User: The target is a bacterial LysR family transcriptional regulator, possibly just one domain of it: MELRHLKYFVTVAEELSFSRAAVRLDISQPTLSRQIKNLEDELNVVLFLRQSDGLILTEGGKFFLEQSKRYFTSQSCRRANPQGSLH
The starting nanobody is: DVQLVESGGGSVQAGGSLRLSCAASGKTSIVLIMGWFRQAPGKEREGVAAGVVGESLTYYADSVKGRFTVSLDNAENTVYLQMNSLKPEDTALYYCAAARRVLRGILDPEDYLYWGQGTQVTVSS

This is the structural model for those sequences.
């Protein structure tokens, strides 16, 4: 699983829209949808469901979103701030 | 492969109740979504109720909300449909269905890959 696919997932989860997330990521919606499908298959979980009034996260999707955000926060803090600022 | 076997259909008077069961067997580890669909004579098959395996989130057609309850028993690979306050318009052949992924909506039959043979529900006035 690549970091790019986590970013795609987080963006879809924040937008709750494949089309808005695709715009934000500057990729095609079919490409984004395919990558999310591949992620769901790799994890063997359903992350999103479509309802009549939009896209929602499953309970598994909410859990994975929290894990993904923790990973990015940890990586961002390590690279961007503590080392560069303190020296 | 996944096999689905429905049971619990029958005839009841309007206002009555029935409970349908559907047991899944075979490669059930690939099943992540289970649901109930129905088809009346001369009509399209329509979604009734569905849920995600291992989750509490459930979905219902507007016509059955408040009357029907779907539940999934992960330990037994079984899905149930409790149907209360039945109406003659609920008369149909009821199918259990299973999927790994749905793209169009959890109550849209097109993404469901595995189907039972159906169990008849008849509600007389």
Where do they meet?

Advisor: The nanobody covers a helix bearing target K37, E40 and D41, the following stretch through N44 and V46, and the region from L49 to G60. Numbering is sequential along each chain, with no antibody scheme. Every structure and binding effect here is computed, not measured.

User: Replacements are all on the nanobody, starting with L32P in CDR1. L32 rests against target N44, V45 and V46. How does proline fare?

Advisor: It ranks worse, so the starting design remains the current lead. No reliable pose emerges. Proline restricts the backbone and lacks an amide hydrogen, which may distort the loop.

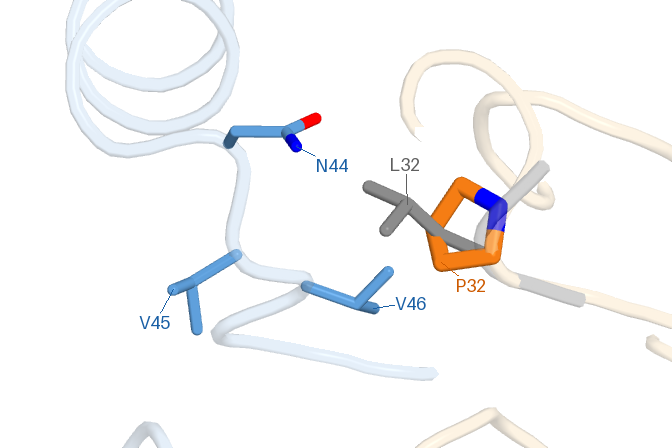
L32P near target N44, V45 and V46, with the old side chain gray, the new one orange and target residues blue. Dashes in these pictures mark polar contacts in a single prediction; only those that persist from model to model count as bonds in the text.

User: What about S56Q and Y59R in CDR2, with R101L in CDR3? S56 hydrogen bonds to target E59, Y59 lies against L49 and Q51, and R101 touches K37 and forms a salt bridge with E40.

Advisor: This variant is predicted to bind far worse and is dropped. Its placement is uncertain. Leucine cannot pair with target E40, a plausible cost, but the replacements cannot be judged separately.

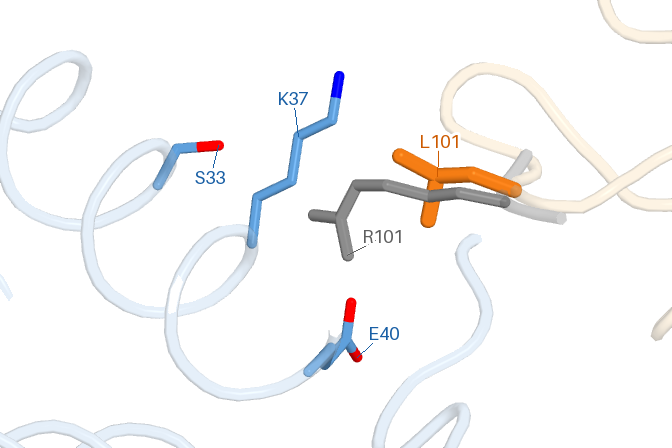
R101L near target S33, K37 and E40.

User: And S29R, V52L and L57Y? S29 in CDR1 grazes target N44, while in CDR2, V52 contacts L49 and L57 skims E59.

Advisor: The variant ranks better and becomes the current lead. The R29 backbone hydrogen bonds to target N44, and L52 meets T58. Y57 covers target L49 and I56 and hydrogen bonds to Q51, while nanobody Y59 leaves L49. Tyrosine's ring and hydroxyl seem suited to this partly nonpolar, partly polar patch, though the credit is shared.

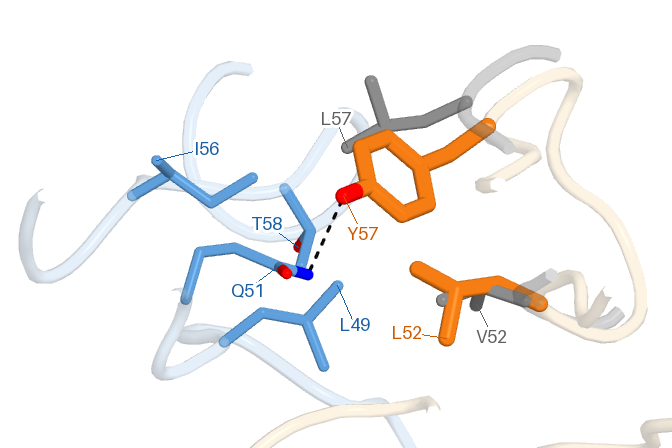
L57Y and V52L near target L49, Q51, I56 and T58.

User: How do S56Y, Y59N and G105N do? S56 still bonds to target E59, Y59 now brushes Q51 and S52, and G105 in CDR3 brushes R50.

Advisor: They rank far worse together and are discarded. With no dependable pose, the cause is unclear. Losing the Y59 ring or glycine's backbone freedom could each matter.

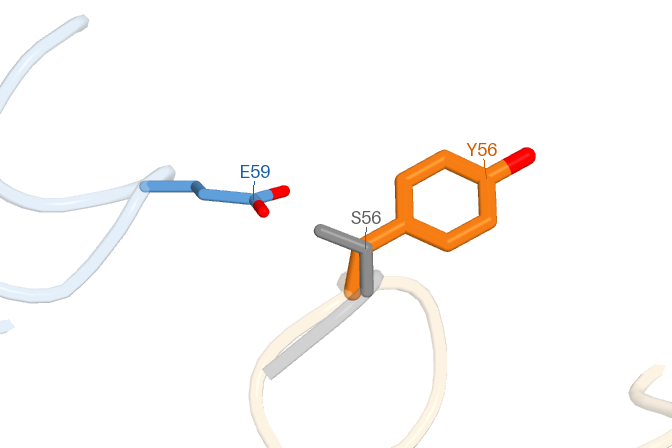
S56Y near target E59, with the variant overlaid on the earlier design's pose.

User: What happens with L103Y alone? In the current lead, this CDR3 leucine only grazes target R50.

Advisor: Predicted binding is better, and the tyrosine is kept. Y103 makes just light contact with target K37 and R50, too little to explain the gain. The nanobody's I106 backbone gains a hydrogen bond to target Q51, so the loop may settle differently.

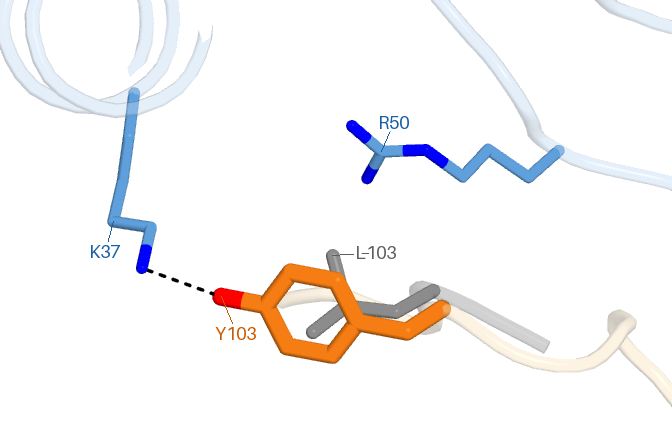
L103Y near target K37 and R50.

User: Consider E55P and V102W. E55 in CDR2 touches target E59, despite their like charges, and hydrogen bonds to the backbone of E59 and G60. V102 in CDR3 skims L49 and R50.

Advisor: The pair ranks far worse, leaving the current lead in place. The model finds no convincing pose. Proline cannot reproduce the carboxylate's hydrogen bonds, and tryptophan may crowd the target strand.

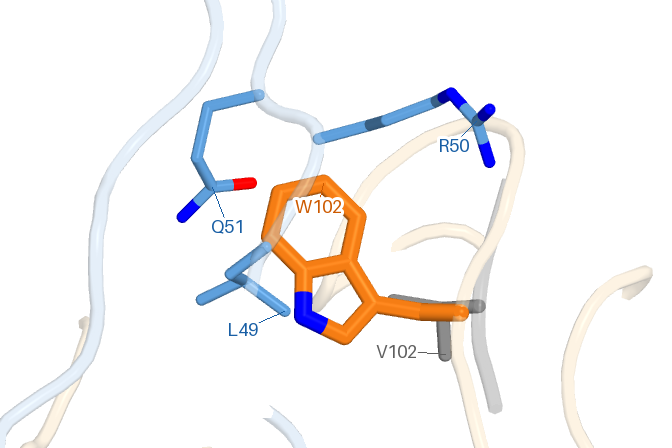
V102W near target L49, R50 and Q51, overlaid on the earlier design's pose.

User: What of L32K, V102G and Y103L? L32 sits against target N44 through V46, V102 skims L49 and R50, and Y103 skims K37 and R50.

Advisor: This combination ranks better and takes over as the current lead. K32 touches target N44 and V46 and hydrogen bonds to the N44 backbone. G102 bonds backbone to backbone with target R50. L103 also bonds to R50 through its backbone and nestles against F18, K37 and F48. Nanobody Y59 gains a bond to target S52, though R29 and I33 lose their contacts with N44 and V46.

Leucine reaches a patch it previously missed, perhaps because glycine lets the loop draw closer. No replacement is isolated here, however.

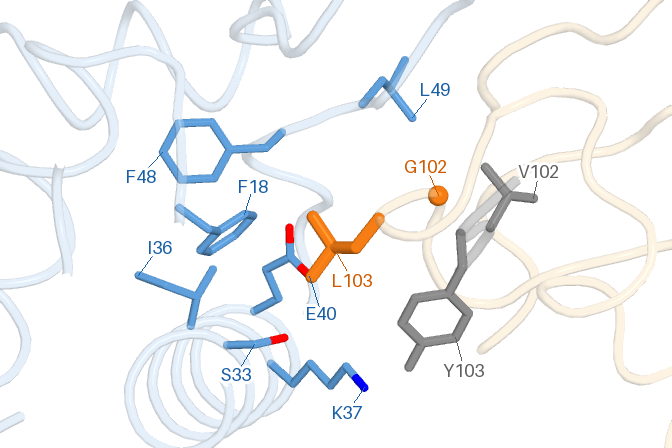
Y103L and V102G near target F18, K37, F48 and L49.

User: Suppose we take R29S, Y57L and G102T. R29 brushes target N44, Y57 covers L49 and I56 and bonds to Q51, and G102 pairs with the R50 backbone.

Advisor: That ranks far worse and is set aside. S29 still brushes target N44, but L57 shifts to T58 without the Q51 bond. T102 bonds to the target R50 backbone, yet the backbone pairing is gone and nanobody L103 loses target F18. Both the missing tyrosine and a displaced CDR3 probably contribute.

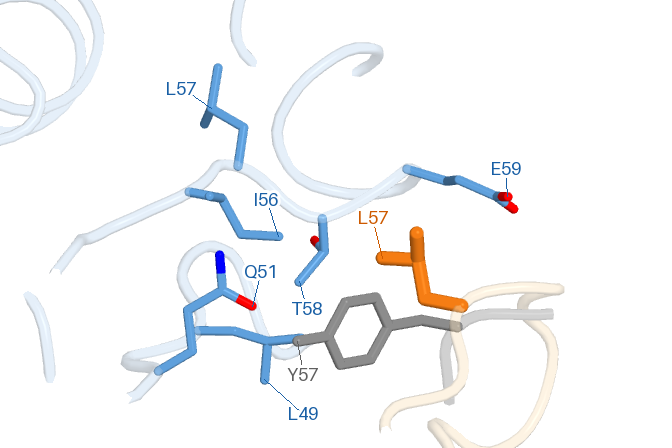
Y57L near target L49, Q51, I56 and T58.

User: And L103N? L103 lies against target F18, K37 and F48, with its backbone bonded to R50.

Advisor: The prediction is for far worse binding, so leucine stays. N103 keeps the backbone bond but loses the side-chain packing, and nanobody R101 loses its salt bridge to target E40. Asparagine is similar in size but polar, which suggests that this patch needs a hydrophobic partner.

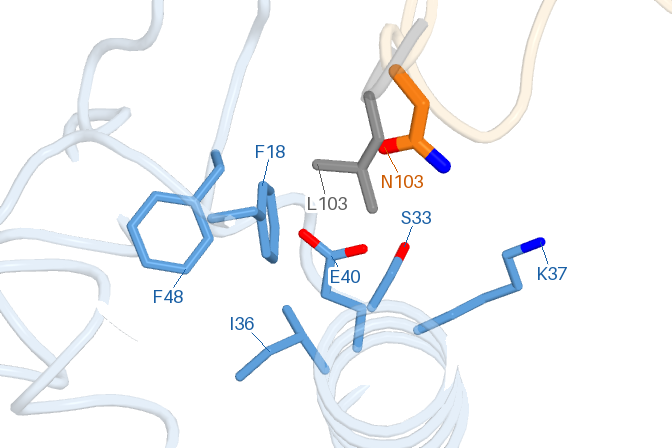
L103N near target F18, K37 and F48.

User: What does R100K do? R100 in CDR3 forms a salt bridge with target D41.

Advisor: It ranks about the same, and arginine is retained. K100 preserves the salt bridge, while nanobody R101 gains a bond to the target K37 backbone. Either positive side chain appears adequate in this setting.

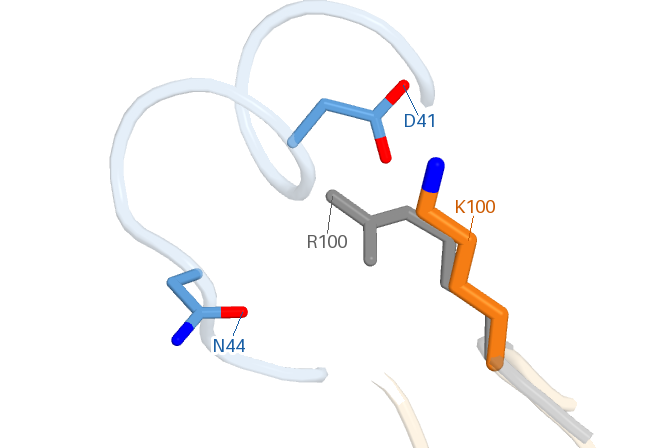
R100K near target D41 and N44.

User: How about S56K with R101N? S56 hydrogen bonds to target E59, and R101 touches K37 and forms salt bridges with E40 and D41.

Advisor: The pair is predicted to bind better and becomes the current lead. K56 has no lasting target contact. N101 still touches target K37 and hydrogen bonds to E40 and D41. Nanobody R29 and I33 regain their contacts, and R100 adds a bond to the target D41 backbone. A neutral amide may satisfy the acids without repelling K37, though K56 could also help through longer-range attraction to target E59.

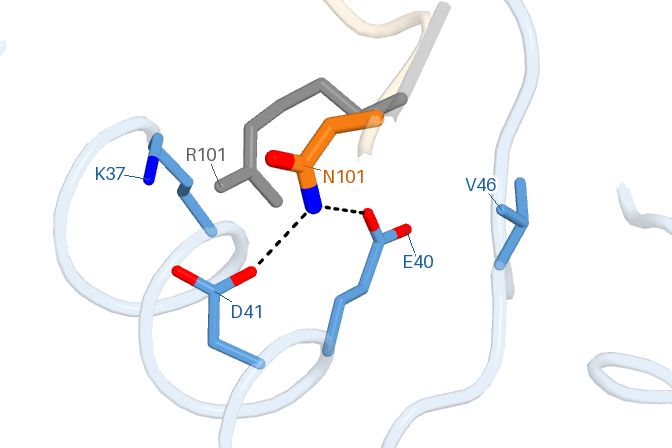
R101N near target K37, E40 and D41.

User: What about E55H, G102M and L103R? E55 bonds to the backbone of target E59 and G60, and G102 to that of R50. L103 contacts F18, I36, K37 and F48 and also bonds to R50.

Advisor: Together they rank far worse and are not kept. No pose is trustworthy. Arginine would bring positive charge to a hydrophobic patch beside target K37, but the other replacements also disturb bonding positions.

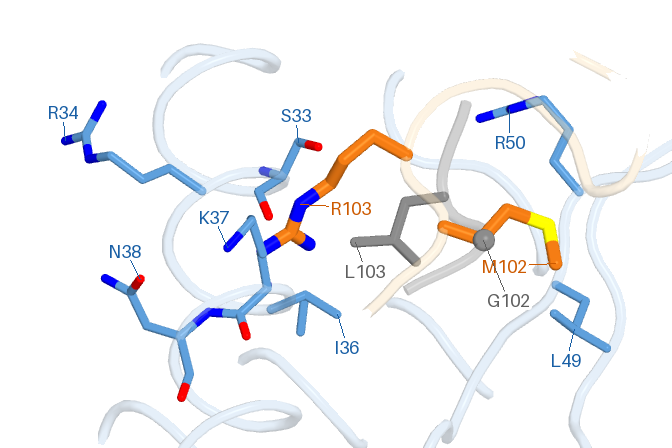
L103R and G102M near target I36, K37, L49 and R50, overlaid on the earlier design's pose.

User: And I106F in CDR3? I106 leans on target Q51 and bonds backbone to backbone with R50.

Advisor: This single replacement ranks far worse, so isoleucine remains. The complex has no clear arrangement. A rigid ring may not fit where the backbones approach so closely.

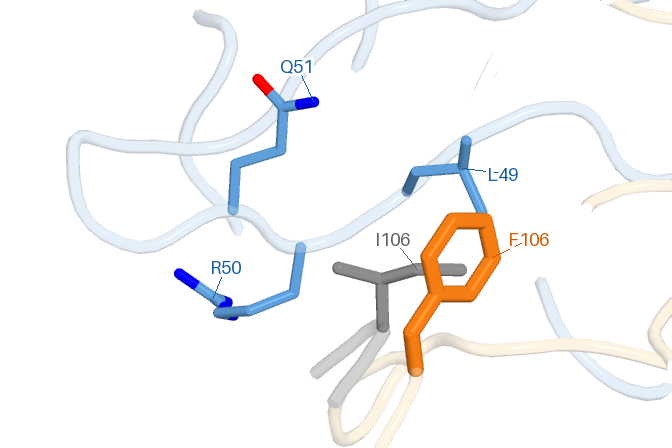
I106F near target L49, R50 and Q51.

User: What if R100K comes with G105D? R100 now holds target D41 by a salt bridge, packing and a hydrogen bond to its backbone. G105 grazes R50.

Advisor: Predicted binding is far worse, and the current lead stands. The pose is unresolved. Since R100K was tolerated earlier, suspicion falls on losing the flexible glycine, although R100 has gained contacts since then.

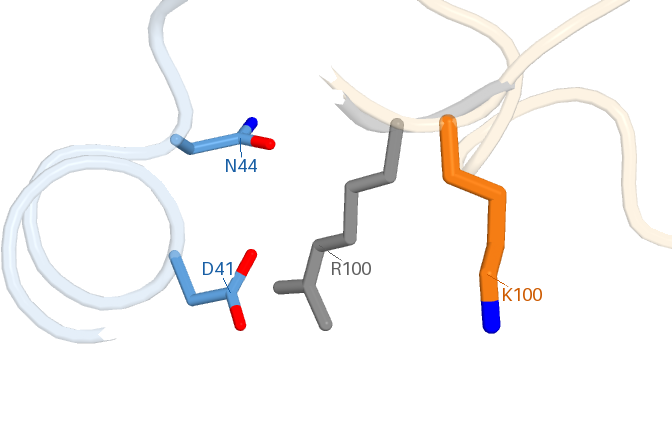
R100K near target D41 and N44.

User: How does L52W fare? L52 sits against target V46 and T58.

Advisor: It ranks far worse and is dropped. The nanobody cannot be placed with confidence. This spot accommodates valine or leucine, so tryptophan is probably too bulky.

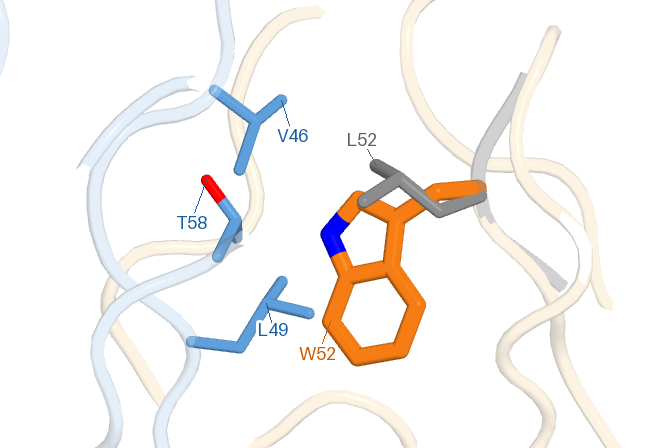
L52W near target V46, L49 and T58, overlaid on the earlier design's pose.

User: Take K56S, Y57L and G102V. K56 has no steady partner, Y57 covers target L49 and I56 and bonds to Q51, and G102 pairs with R50.

Advisor: This variant is expected to bind far worse, so none is adopted. S56 also lacks a partner, L57 only skims target L49, I56 and T58, and V102 merely brushes L49. Nanobody Y59 loses its bonds to target S52. This again suggests that Y57 and G102 matter, without separating them.

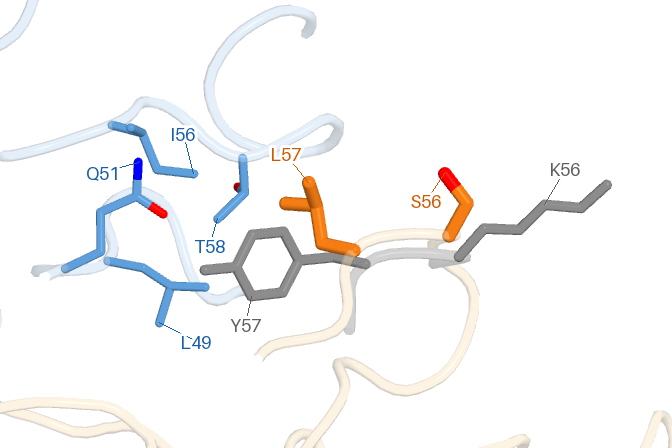
Y57L and K56S near target L49, Q51, I56 and T58.

User: And E55Y, G102W and R104W? E55 bonds to the backbone of target E59 and G60, G102 pairs with R50, and R104 in CDR3 grazes R50.

Advisor: The variant ranks far worse and is set aside. It yields no credible pose. The large rings may obstruct the close approach to the target strand, and the E55 carboxylate is gone too.

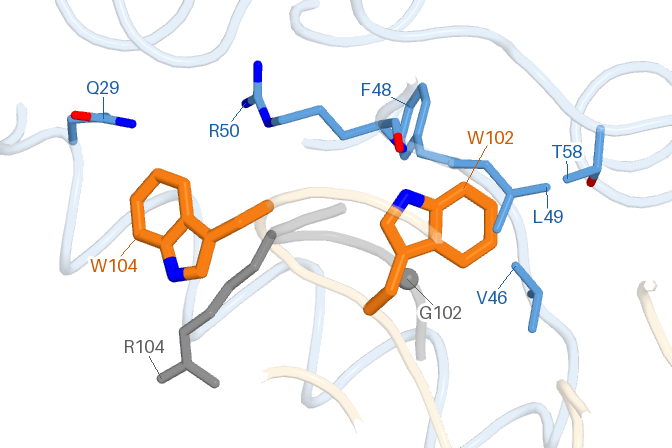
R104W and G102W near target F48, L49 and R50, overlaid on the earlier design's pose.

User: Which design comes out best overall?

Advisor: The one carrying S29R, L32K, V52L, S56K, L57Y, R101N and V102G. It ranks far better than the start, and its interface is predicted with confidence.

Its sequence is: DVQLVESGGGSVQAGGSLRLSCAASGKTRIVKIMGWFRQAPGKEREGVAAGLVGEKYTYYADSVKGRFTVSLDNAENTVYLQMNSLKPEDTALYYCAAARNGLRGILDPEDYLYWGQGTQVTVSS

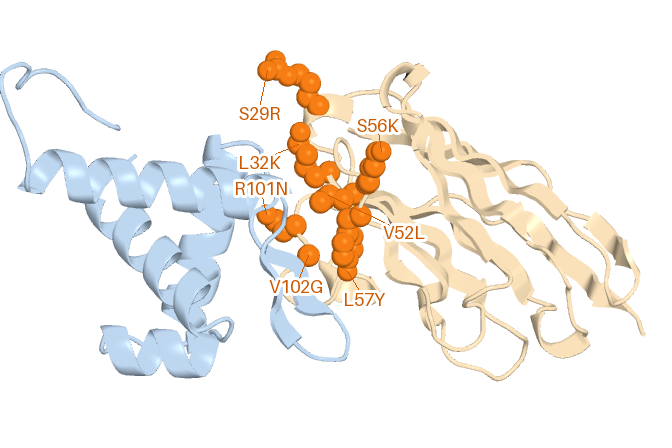
The final complex, with the target pale blue, the nanobody pale orange and side chains that differ from the start as orange spheres.

User: What does this target want from a binder?

Advisor: In CDR3, the predictions favor backbone bonds from G102, L103 and I106 to target R50, with a hydrophobic side chain at 103 against target F18, I36, K37 and F48. They favor a positive residue at 100 for target D41 and a hydrogen-bonding one at 101 for E40 and D41.

In CDR2, they favor a modest aliphatic residue at 52, E55 facing the target backbone at E59 and G60, and tyrosines at 57 and 59 along target L49, Q51, S52 and I56. In CDR1, R29, K32 and I33 cover target N44 and V46.

They disfavor proline at nanobody position 32, tryptophan at 52, asparagine at 103 and phenylalanine at 106. Replacing E55, Y57, Y59, G102 or G105 also looks risky, though that evidence comes only from combined replacements.